The target is phosphoribosylpyrophosphate synthetase from Bacteroidota, possibly just one domain of it: MKNYNSLNDALKDLRQRGYTANFKTQKVCLYCGDLDMRLDPQDFNVDESYRFPENINGVSCLLLAITSSGGLKGTLLDDYNTGPANINEAMMEKLNAHIQHAISG

The binder is a nanobody, and it starts out as: QVQLVESGGGLVQAGGSLRLSCAASGRTSSILTTAWFRQAPGKEREFVAAVNFKGSTNYADSVKGRFTISRDNAKNTVFLQMNSLKPEDTAVYYCAASDLVVEDLKDDDFDYWGQGTQVTVSS

Predicted complex (target, then binder):
């Protein structure tokens, strides 16, 4: 578990550690647009979780380090500040603990 | 790789308006900050405006109140609406993008650059 001073430091370190894909949250899955790849909730794990509050960098967001069952590593950056109204129950079950307990840097 | 293509430049009289577009293509999912810079002949390239992935914007003092940066979330396109143009705004305008949230808005913080589009404001 790492303690980052900023979102950018976390992004740089995670990318150096192989988390180079970029995921986005969709209603039922994670999506990697660069690879046109979708990961269902059972096909990924959250390795690390960080939250960077708005007043630290002027950006408030959740940063997750993700590994797929096939070994693809990437990051998920989302702000979830208004709640995850646009994700289904399976995605919520996978992500909710990390949304609530993310480590801020 | 990310490619950026600017469009919308041209010749306009002082007081007029132009809207610049920056279309991103390639591996665009990593882009967190997009910005406009400009360079007039014989001068250093200078920051104009930026927008980050959350929609927060920053402007150079010289353009505040006249220029507006915006983003079309669906099309990987960023716009610069330039109103009340002055001859001093004459420059080549460059779109730039970073895979980080850029804090000091300097050109060495940006990884990807377009070829530029000329804006000429006649007096």
């Amino acid at each position: 578990m790492k303690n980052y001073n900023s979102l950018n430091d976390a992004l740089k370190d995670l990318r150096q550690r192989g988390y180079t894909a970029n995921f986005k949250t969709q209603k039922v899955c994670l999506y990697c647009g660069d690879l046109d790849m979708r990961l269902d909730p059972q096909d990924f794990n959250v390795d690390e979780s960080y939250r960077f509050p708005e007043n630290i960098n002027g950006v408030s967001c959740l940063l997750l380090a993700i590994t797929s069952s096939g070994g693809l590593k990437g990051t998920l950056l989302d702000d979830y500040n208004t709640g995850p109204a646009n994700i289904n129950e399976a995605m919520m079950e996978k992500l909710n603990a990390h949304i609530q307990h993310a480590i801020s840097g | 790789q990310v490619q950026l293509v600017e469009s919308g430049g041209g010749l306009v009289q002082a007081g007029g308006s132009l809207r610049l577009s920056c279309a991103a293509s390639g591996r665009t999912s990593s882009i967190l900050t997009t910005a406009w810079f400009r360079q007039a002949p014989g001068k250093e390239r200078e920051f104009v405006a930026a927008v980050n992935f959350k929609g927060s914007t920053n402007y150079a003092d010289s353009v505040k109140g006249r220029f507006t940066i915006s983003r079309d979330n669906a099309k990987n396109t960023v716009f610069l609406q330039m109103n009340s143009l002055k001859p001093e705004d004459t420059a080549v305008y460059y779109c730039a993008a970073s895979d980080l949230v850029v804090e000091d808005l300097k050109d060495d913080d940006f990884d990807y650059w377009g070829q530029g589009t000329q804006v000429t404001v006649s007096s």

We number residues sequentially along each chain, without an antibody numbering scheme. Every structure and binding outcome here is computed, not measured.

The site on the target combines a helix bearing Leu7, Asn8, Leu11, Lys12 and Arg15, strands bearing Asn22, Cys61 and Leu77, and loop residues such as Asn57 and Asp79. The target's Asp34 sits on another helical stretch. We compare each mutant with the parent sequence, meaning the best design so far.

We begin with Leu32Pro in the binder's CDR1, where leucine rests against the target's Leu77. Adding this swap should make binding much weaker. No reliable pose emerges, perhaps because proline shortens the hydrophobic reach and constrains the backbone.

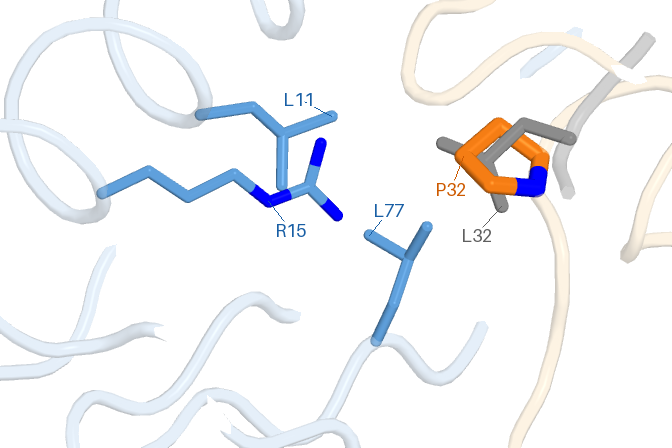
Leu32Pro near the target's Leu11, Arg15 and Leu77, with the old side chain gray, the new one orange and target residues blue. In every panel, a dashed line is a polar contact in that particular model; a bond that most other predictions lack is treated as absent in the text.

Now take Leu100Thr in CDR3, where leucine lies along the target's Asn8, Leu11 and Lys12. With this swap, the binder is expected to bind far less tightly. The complex cannot be placed with confidence. Small, polar threonine probably covers too little of the helix.

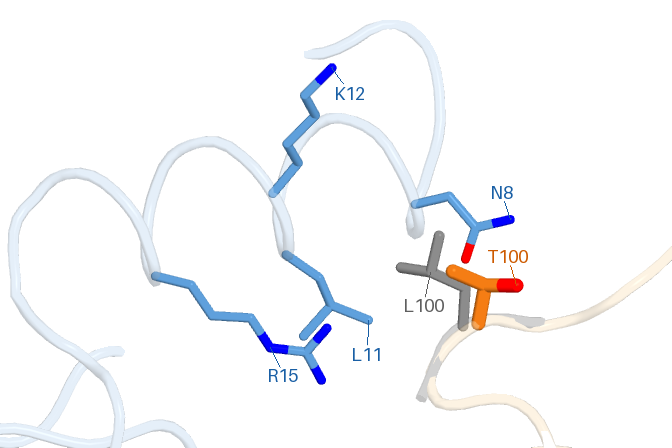
Leu100Thr beside the target's Asn8, Leu11, Lys12 and Arg15.

In Arg27Ser/Lys54His, the CDR1 arginine leans on the target's Asp34, while the CDR2 lysine touches its Val59 and Asp79 and hydrogen-bonds to its Ser60 backbone. This mutant is predicted to keep roughly the parent's affinity. Ser27 only grazes Asp34, and His54 retains the packing without the hydrogen bond. The binder's Phe53 loses Val59, but its Ser29 gains a backbone bond to Asp34, which may compensate.

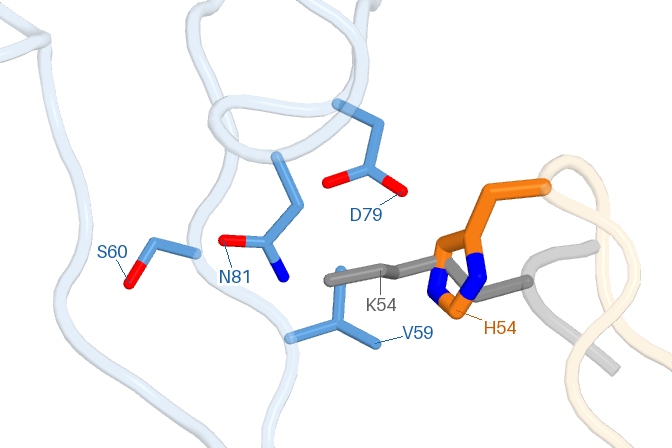
Lys54His with the target's Val59, Ser60 and Asp79.

Asn52Tyr changes a CDR2 residue that hardly reaches the target's Val59. Binding-wise, the mutant is predicted to be improved, and it becomes the parent sequence. Tyrosine packs against the target's Asn57 and Val59 and hydrogen-bonds to Asn57, whose backbone also gains a bond from the binder's Ser56. The larger ring seems to bridge a gap that asparagine leaves open.

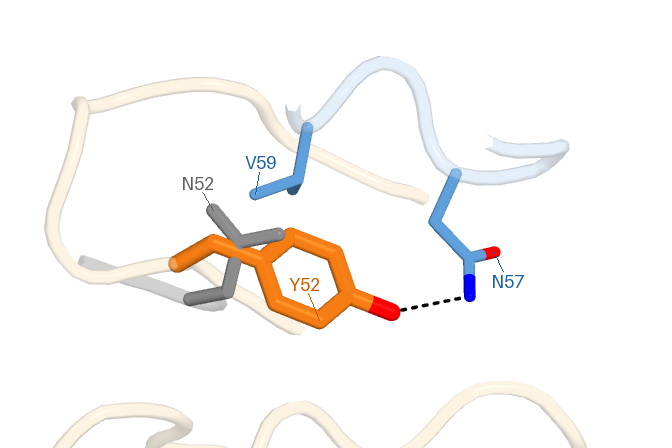
Asn52Tyr with the target's Asn57 and Val59.

Next is Ser29Ala/Val101Ile. The serine hydrogen-bonds to the target's Asp34, and the CDR3 valine touches its Val59 and bonds through the backbone to its Asn8. Adding these swaps should make little difference to binding. Alanine gives up the Asp34 bond, while isoleucine keeps the Asn8 bond and trades Val59 for the target's Leu7. Neither old side chain appears essential.

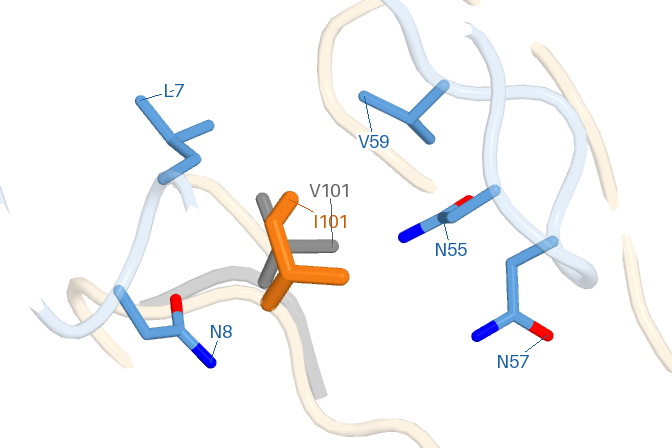
Val101Ile among the target's Leu7, Asn8 and Val59.

Leu100Ile returns to the leucine on the target's Asn8, Leu11 and Lys12. With it, the binder is expected to bind less tightly. Isoleucine holds on to Asn8 alone. It is just as large and hydrophobic as leucine but branches nearer the backbone, so shape appears to matter here.

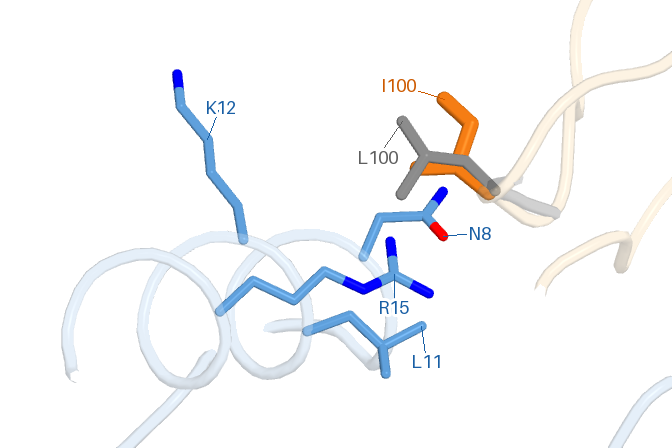
Leu100Ile beside the target's Asn8, Leu11 and Lys12.

Consider Arg27Pro/Val101Thr. In the current parent, the arginine forms a salt bridge with the target's Asp34 and bonds to its Thr20 backbone, while the valine contacts its Asn8 and Val59. The mutant is predicted to lose affinity. Proline merely rests on Asp34, and threonine adds a hydrogen bond to Asn8 but lets go of Val59. Either loss could be responsible.

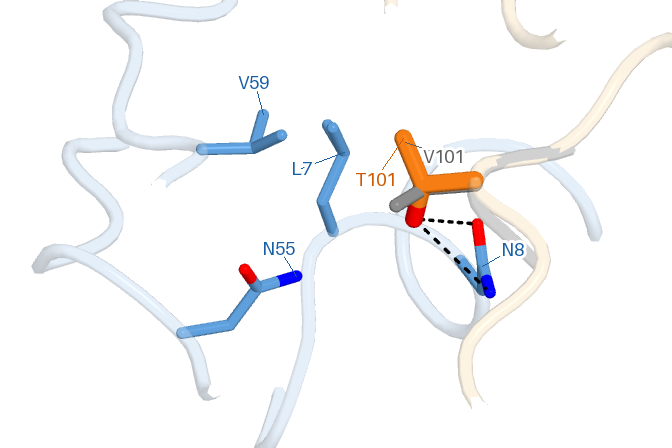
Val101Thr among the target's Leu7, Asn8 and Val59.

Leu32Arg/Phe53Val changes two residues that share the target's Leu77, with the CDR2 phenylalanine now also touching its Leu7, Val59 and Cys61. Modelled binding is severely impaired, with no dependable pose. Bringing a charge to this hydrophobic patch and removing a ring from it could both be costly.

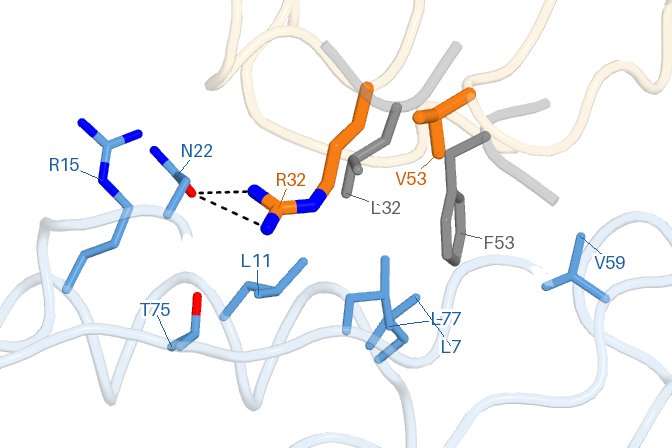
Leu32Arg/Phe53Val near the target's Leu7, Val59 and Leu77.

Phe53Tyr/Leu100Gly alters that same ring, along with the leucine on the target's helix. Adding the pair should make binding much weaker. There is no convincing complex to inspect. Given the earlier swaps at 100, removing that side chain may be explanation enough, so we cannot judge tyrosine.

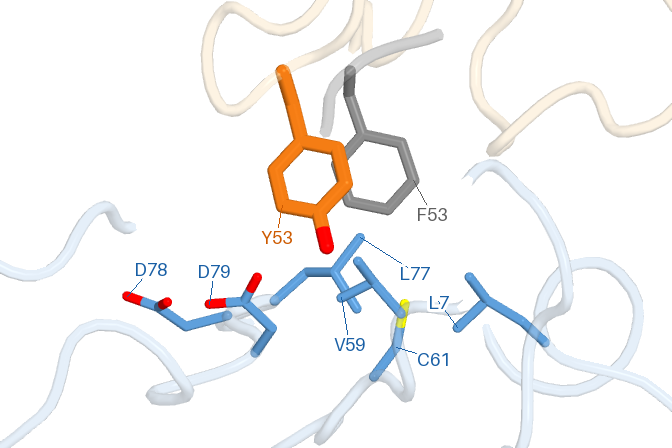
Phe53Tyr with the target's Leu7, Val59, Cys61 and Leu77.

Leu32Tyr/Asn58Ser replaces the leucine on the target's Leu77 and a CDR2 asparagine that skims its Asn57. With these swaps, the binder is expected to bind less tightly. Tyrosine reaches the target's Leu11 as well as Leu77, the binder's Val101 picks up the target's Leu7, and serine stays marginal. The contacts do not explain the decline.

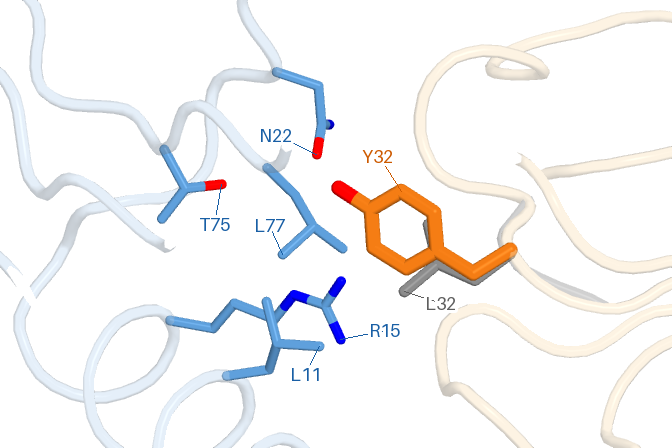
Leu32Tyr near the target's Leu11 and Leu77.

Leu32Met/Leu100Met replaces both leucines, one on the target's Leu77 and the other on its Asn8, Leu11 and Lys12. We expect this mutant to lose affinity. Met32 adds Leu11, while Met100 drops it. Flexible methionine may fit less snugly, though we cannot say which position pays.

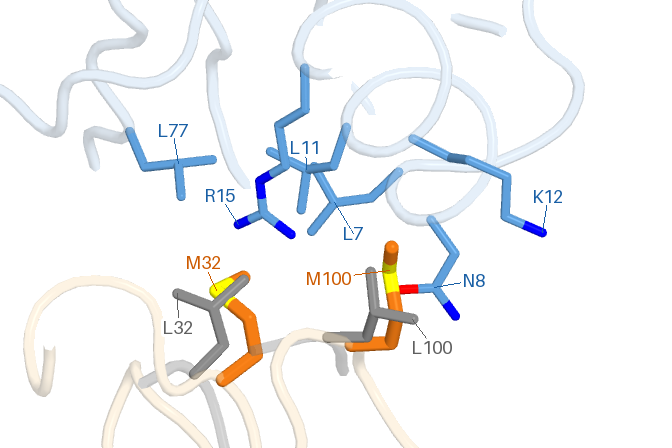
Leu32Met/Leu100Met with the target's Asn8, Leu11, Lys12 and Leu77.

Glu103Arg changes a CDR3 glutamate that hydrogen-bonds to the target's Asn55 and, through its backbone, to Asn57. Binding is predicted to be badly impaired, and no pose is trustworthy. Arginine is longer and donates hydrogen bonds where glutamate accepts them, which probably disrupts the pairing with this loop.

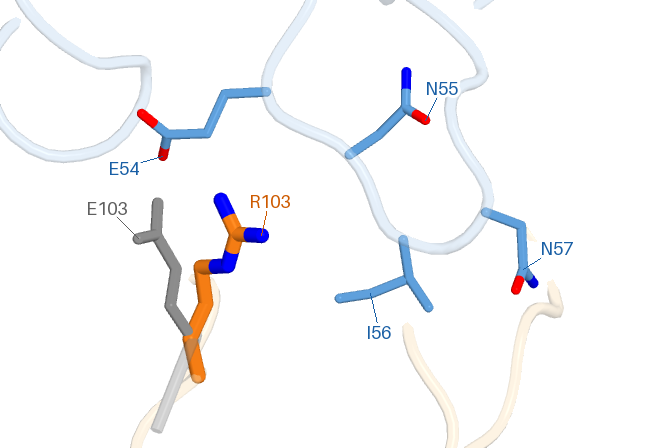
Glu103Arg beside the target's Asn55, Ile56 and Asn57.

In CDR1, Gly26Asp/Leu32Ser replaces a glycine at the fringe of the target's Asp34 and the leucine on its Leu77. Adding these swaps should weaken binding greatly. The model finds no firm placement. Serine gives up hydrophobic bulk and the new aspartate may be repelled by Asp34, but the effects cannot be separated.

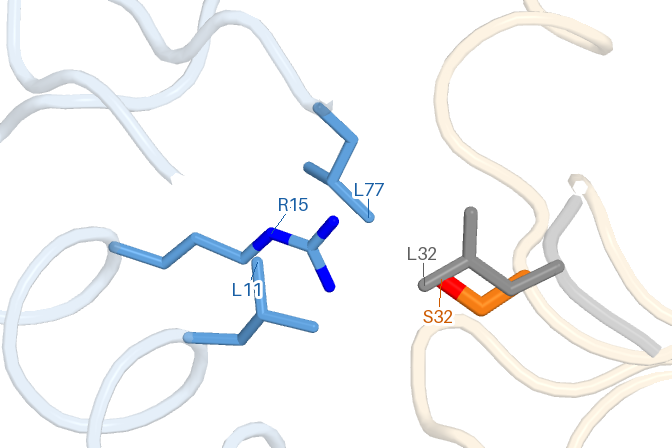
Leu32Ser near the target's Leu11, Arg15 and Leu77.

Phe53Leu/Glu103Tyr removes the ring on the target's hydrophobic patch and the glutamate bonded to its Asn55 and Asn57. With both swaps, the binder is expected to bind far less tightly. The pose is unresolved. Losing the glutamate might suffice, so leucine's effect remains uncertain.

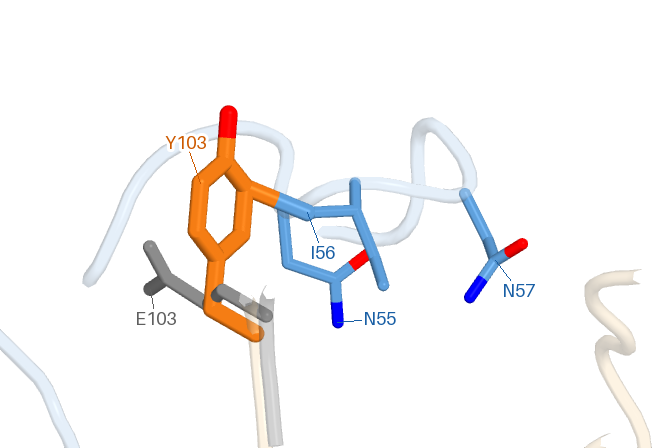
Glu103Tyr beside the target's Asn55, Ile56 and Asn57.

Now we try Ser29Gly/Lys54His. The serine bonds to the target's Asp34, and the lysine here touches its Ser60 and Tyr80 and bonds to the Ser60 backbone. The mutant is predicted to gain affinity, and both swaps enter the parent sequence. Gly29 and the binder's Thr28 make backbone bonds to Asp34, while His54 lies against the target's Val59 and Asp79. The binder's Tyr52 shifts from the target's Asn57 to Ile56, and its Ser56 also releases Asn57. Glycine may let CDR1 settle against Asp34, but neither swap is tested alone.

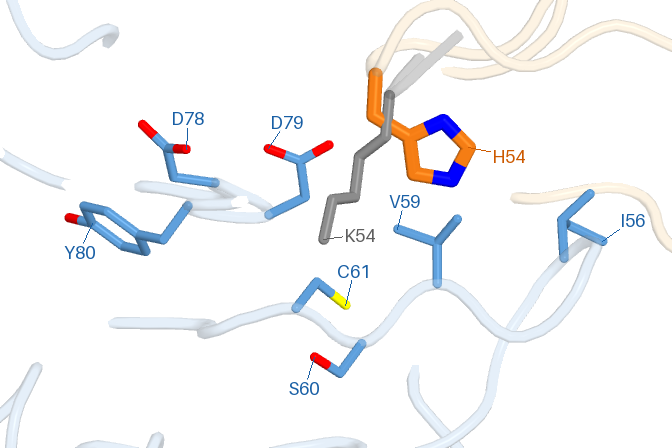
Lys54His with the target's Val59, Ser60, Asp79 and Tyr80.

Gly26Ser/Ser30Arg changes two peripheral CDR1 residues, the glycine near the target's Asp34 and the serine near its Arg15, Asn22 and Asp34. Binding-wise, the prediction is for an impaired mutant. Ser26 has no lasting contact. Arg30 bonds to the target's Asn22 and Thr75 and touches its Leu77, but comes close to the positive Arg15. The binder's Thr28 loses its bond to Asp34, and its Asp99 stops packing on Arg15. Repulsion may outweigh the new bonds, although losing the glycine could also matter.

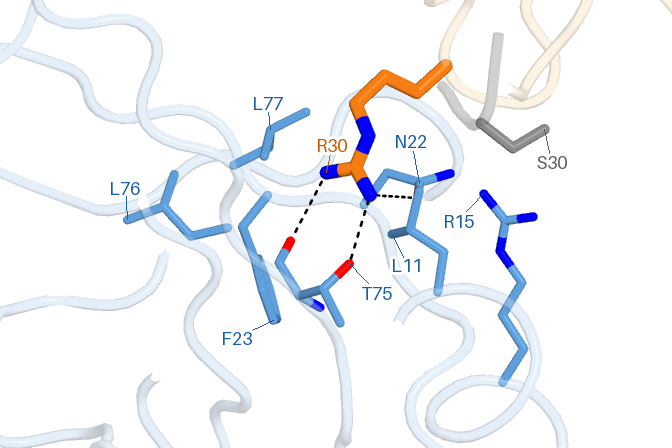
Ser30Arg among the target's Arg15, Asn22, Thr75 and Leu77.

In CDR2, Phe53Trp/Thr57Ile replaces the ring, now on the target's Cys61 and Leu77, and a threonine that brushes its Asn57. Adding the pair should make binding tighter, and we carry both forward. Tryptophan keeps the ring's contacts and extends to the target's Asp78 and Asp79, while isoleucine makes no persistent contact. The broader ring is the likelier contributor, though it is not isolated.

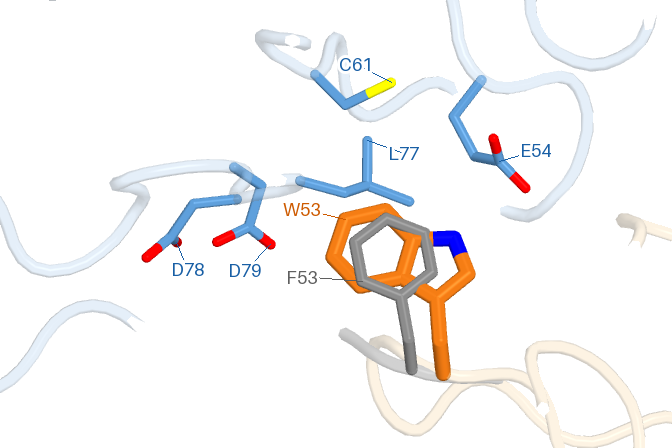
Phe53Trp with the target's Cys61, Leu77, Asp78 and Asp79.

Ser30Lys/Asn58Lys changes the serine near the target's Arg15, Asn22 and Asp34, and an asparagine now clear of the target. With these swaps, the binder is expected to bind about as tightly. The binder's Lys58 and His54 both reach the target's Ile56, to no evident benefit. Lys30 stays at the margin, perhaps avoiding the close approach to Arg15 that arginine makes.

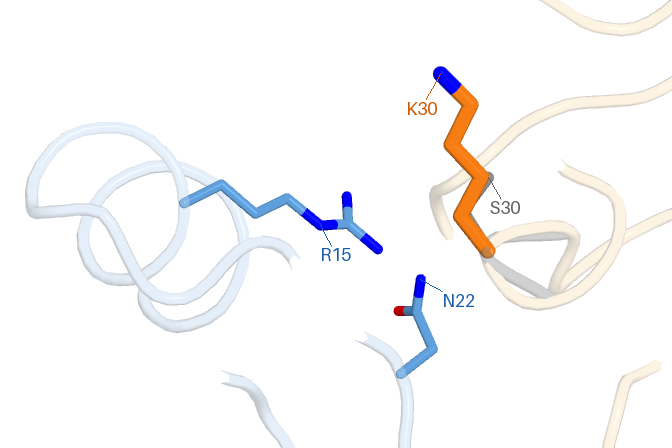
Ser30Lys near the target's Arg15 and Asn22.

Ser30Lys/Lys106Arg pairs that same marginal serine with a CDR3 lysine that has no regular target contact. This mutant should roughly keep the parent's affinity. Lys30 remains peripheral and Arg106 stays off the target, which probably explains the lack of change.

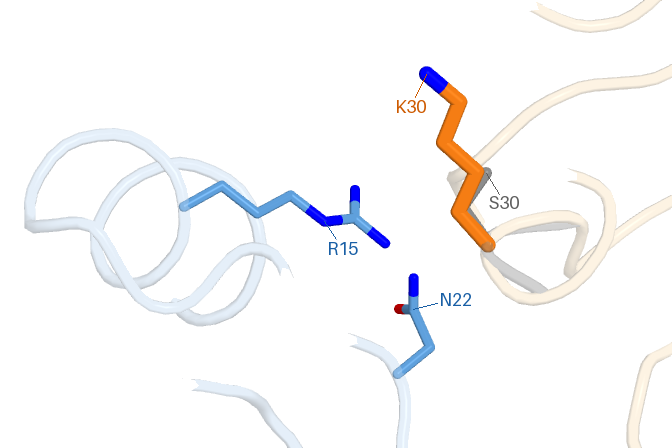
Ser30Lys with the target's Arg15 and Asn22.

The best design carries Ser29Gly/Asn52Tyr/Phe53Trp/Lys54His/Thr57Ile. It has a confidently modelled interface and is predicted to bind far better than the starting nanobody: QVQLVESGGGLVQAGGSLRLSCAASGRTGSILTTAWFRQAPGKEREFVAAVYWHGSINYADSVKGRFTISRDNAKNTVFLQMNSLKPEDTAVYYCAASDLVVEDLKDDDFDYWGQGTQVTVSS

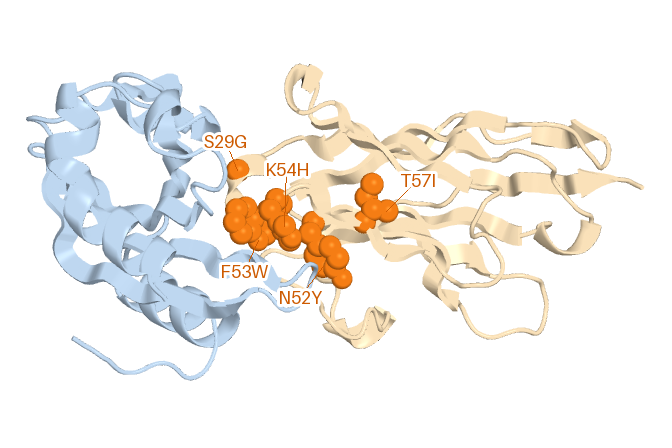
The final complex, with the target pale blue, the binder pale orange and side chains that differ from the start as orange spheres.

So what does this target want? The predictions favor leucine at binder position 100, against the target's Asn8, Leu11 and Lys12, and leucine at 32, against its Leu77. They favor a large aromatic at 53, with tryptophan spanning the target's Cys61 and Leu77 through Asp79, and tyrosine at 52, beside its Asn57 loop. Backbone hydrogen bonds complete the interface, from the binder's Gly29, Asp99 and Val101 to the target's Asp34, Arg15 and Asn8, respectively. The binder's Arg27 also bonds to the target's Thr20 backbone but appears replaceable, and Gly29 and His54 are supported only as a pair.

The predictions argue against replacing either leucine, even with something similar, although most of the evidence at 32 comes from paired swaps. They also favor keeping Glu103, and caution against a positive charge pressed close to the target's Arg15. Above all, they favor side chains that fit the surface, since extra contacts alone do not reliably improve modelled binding.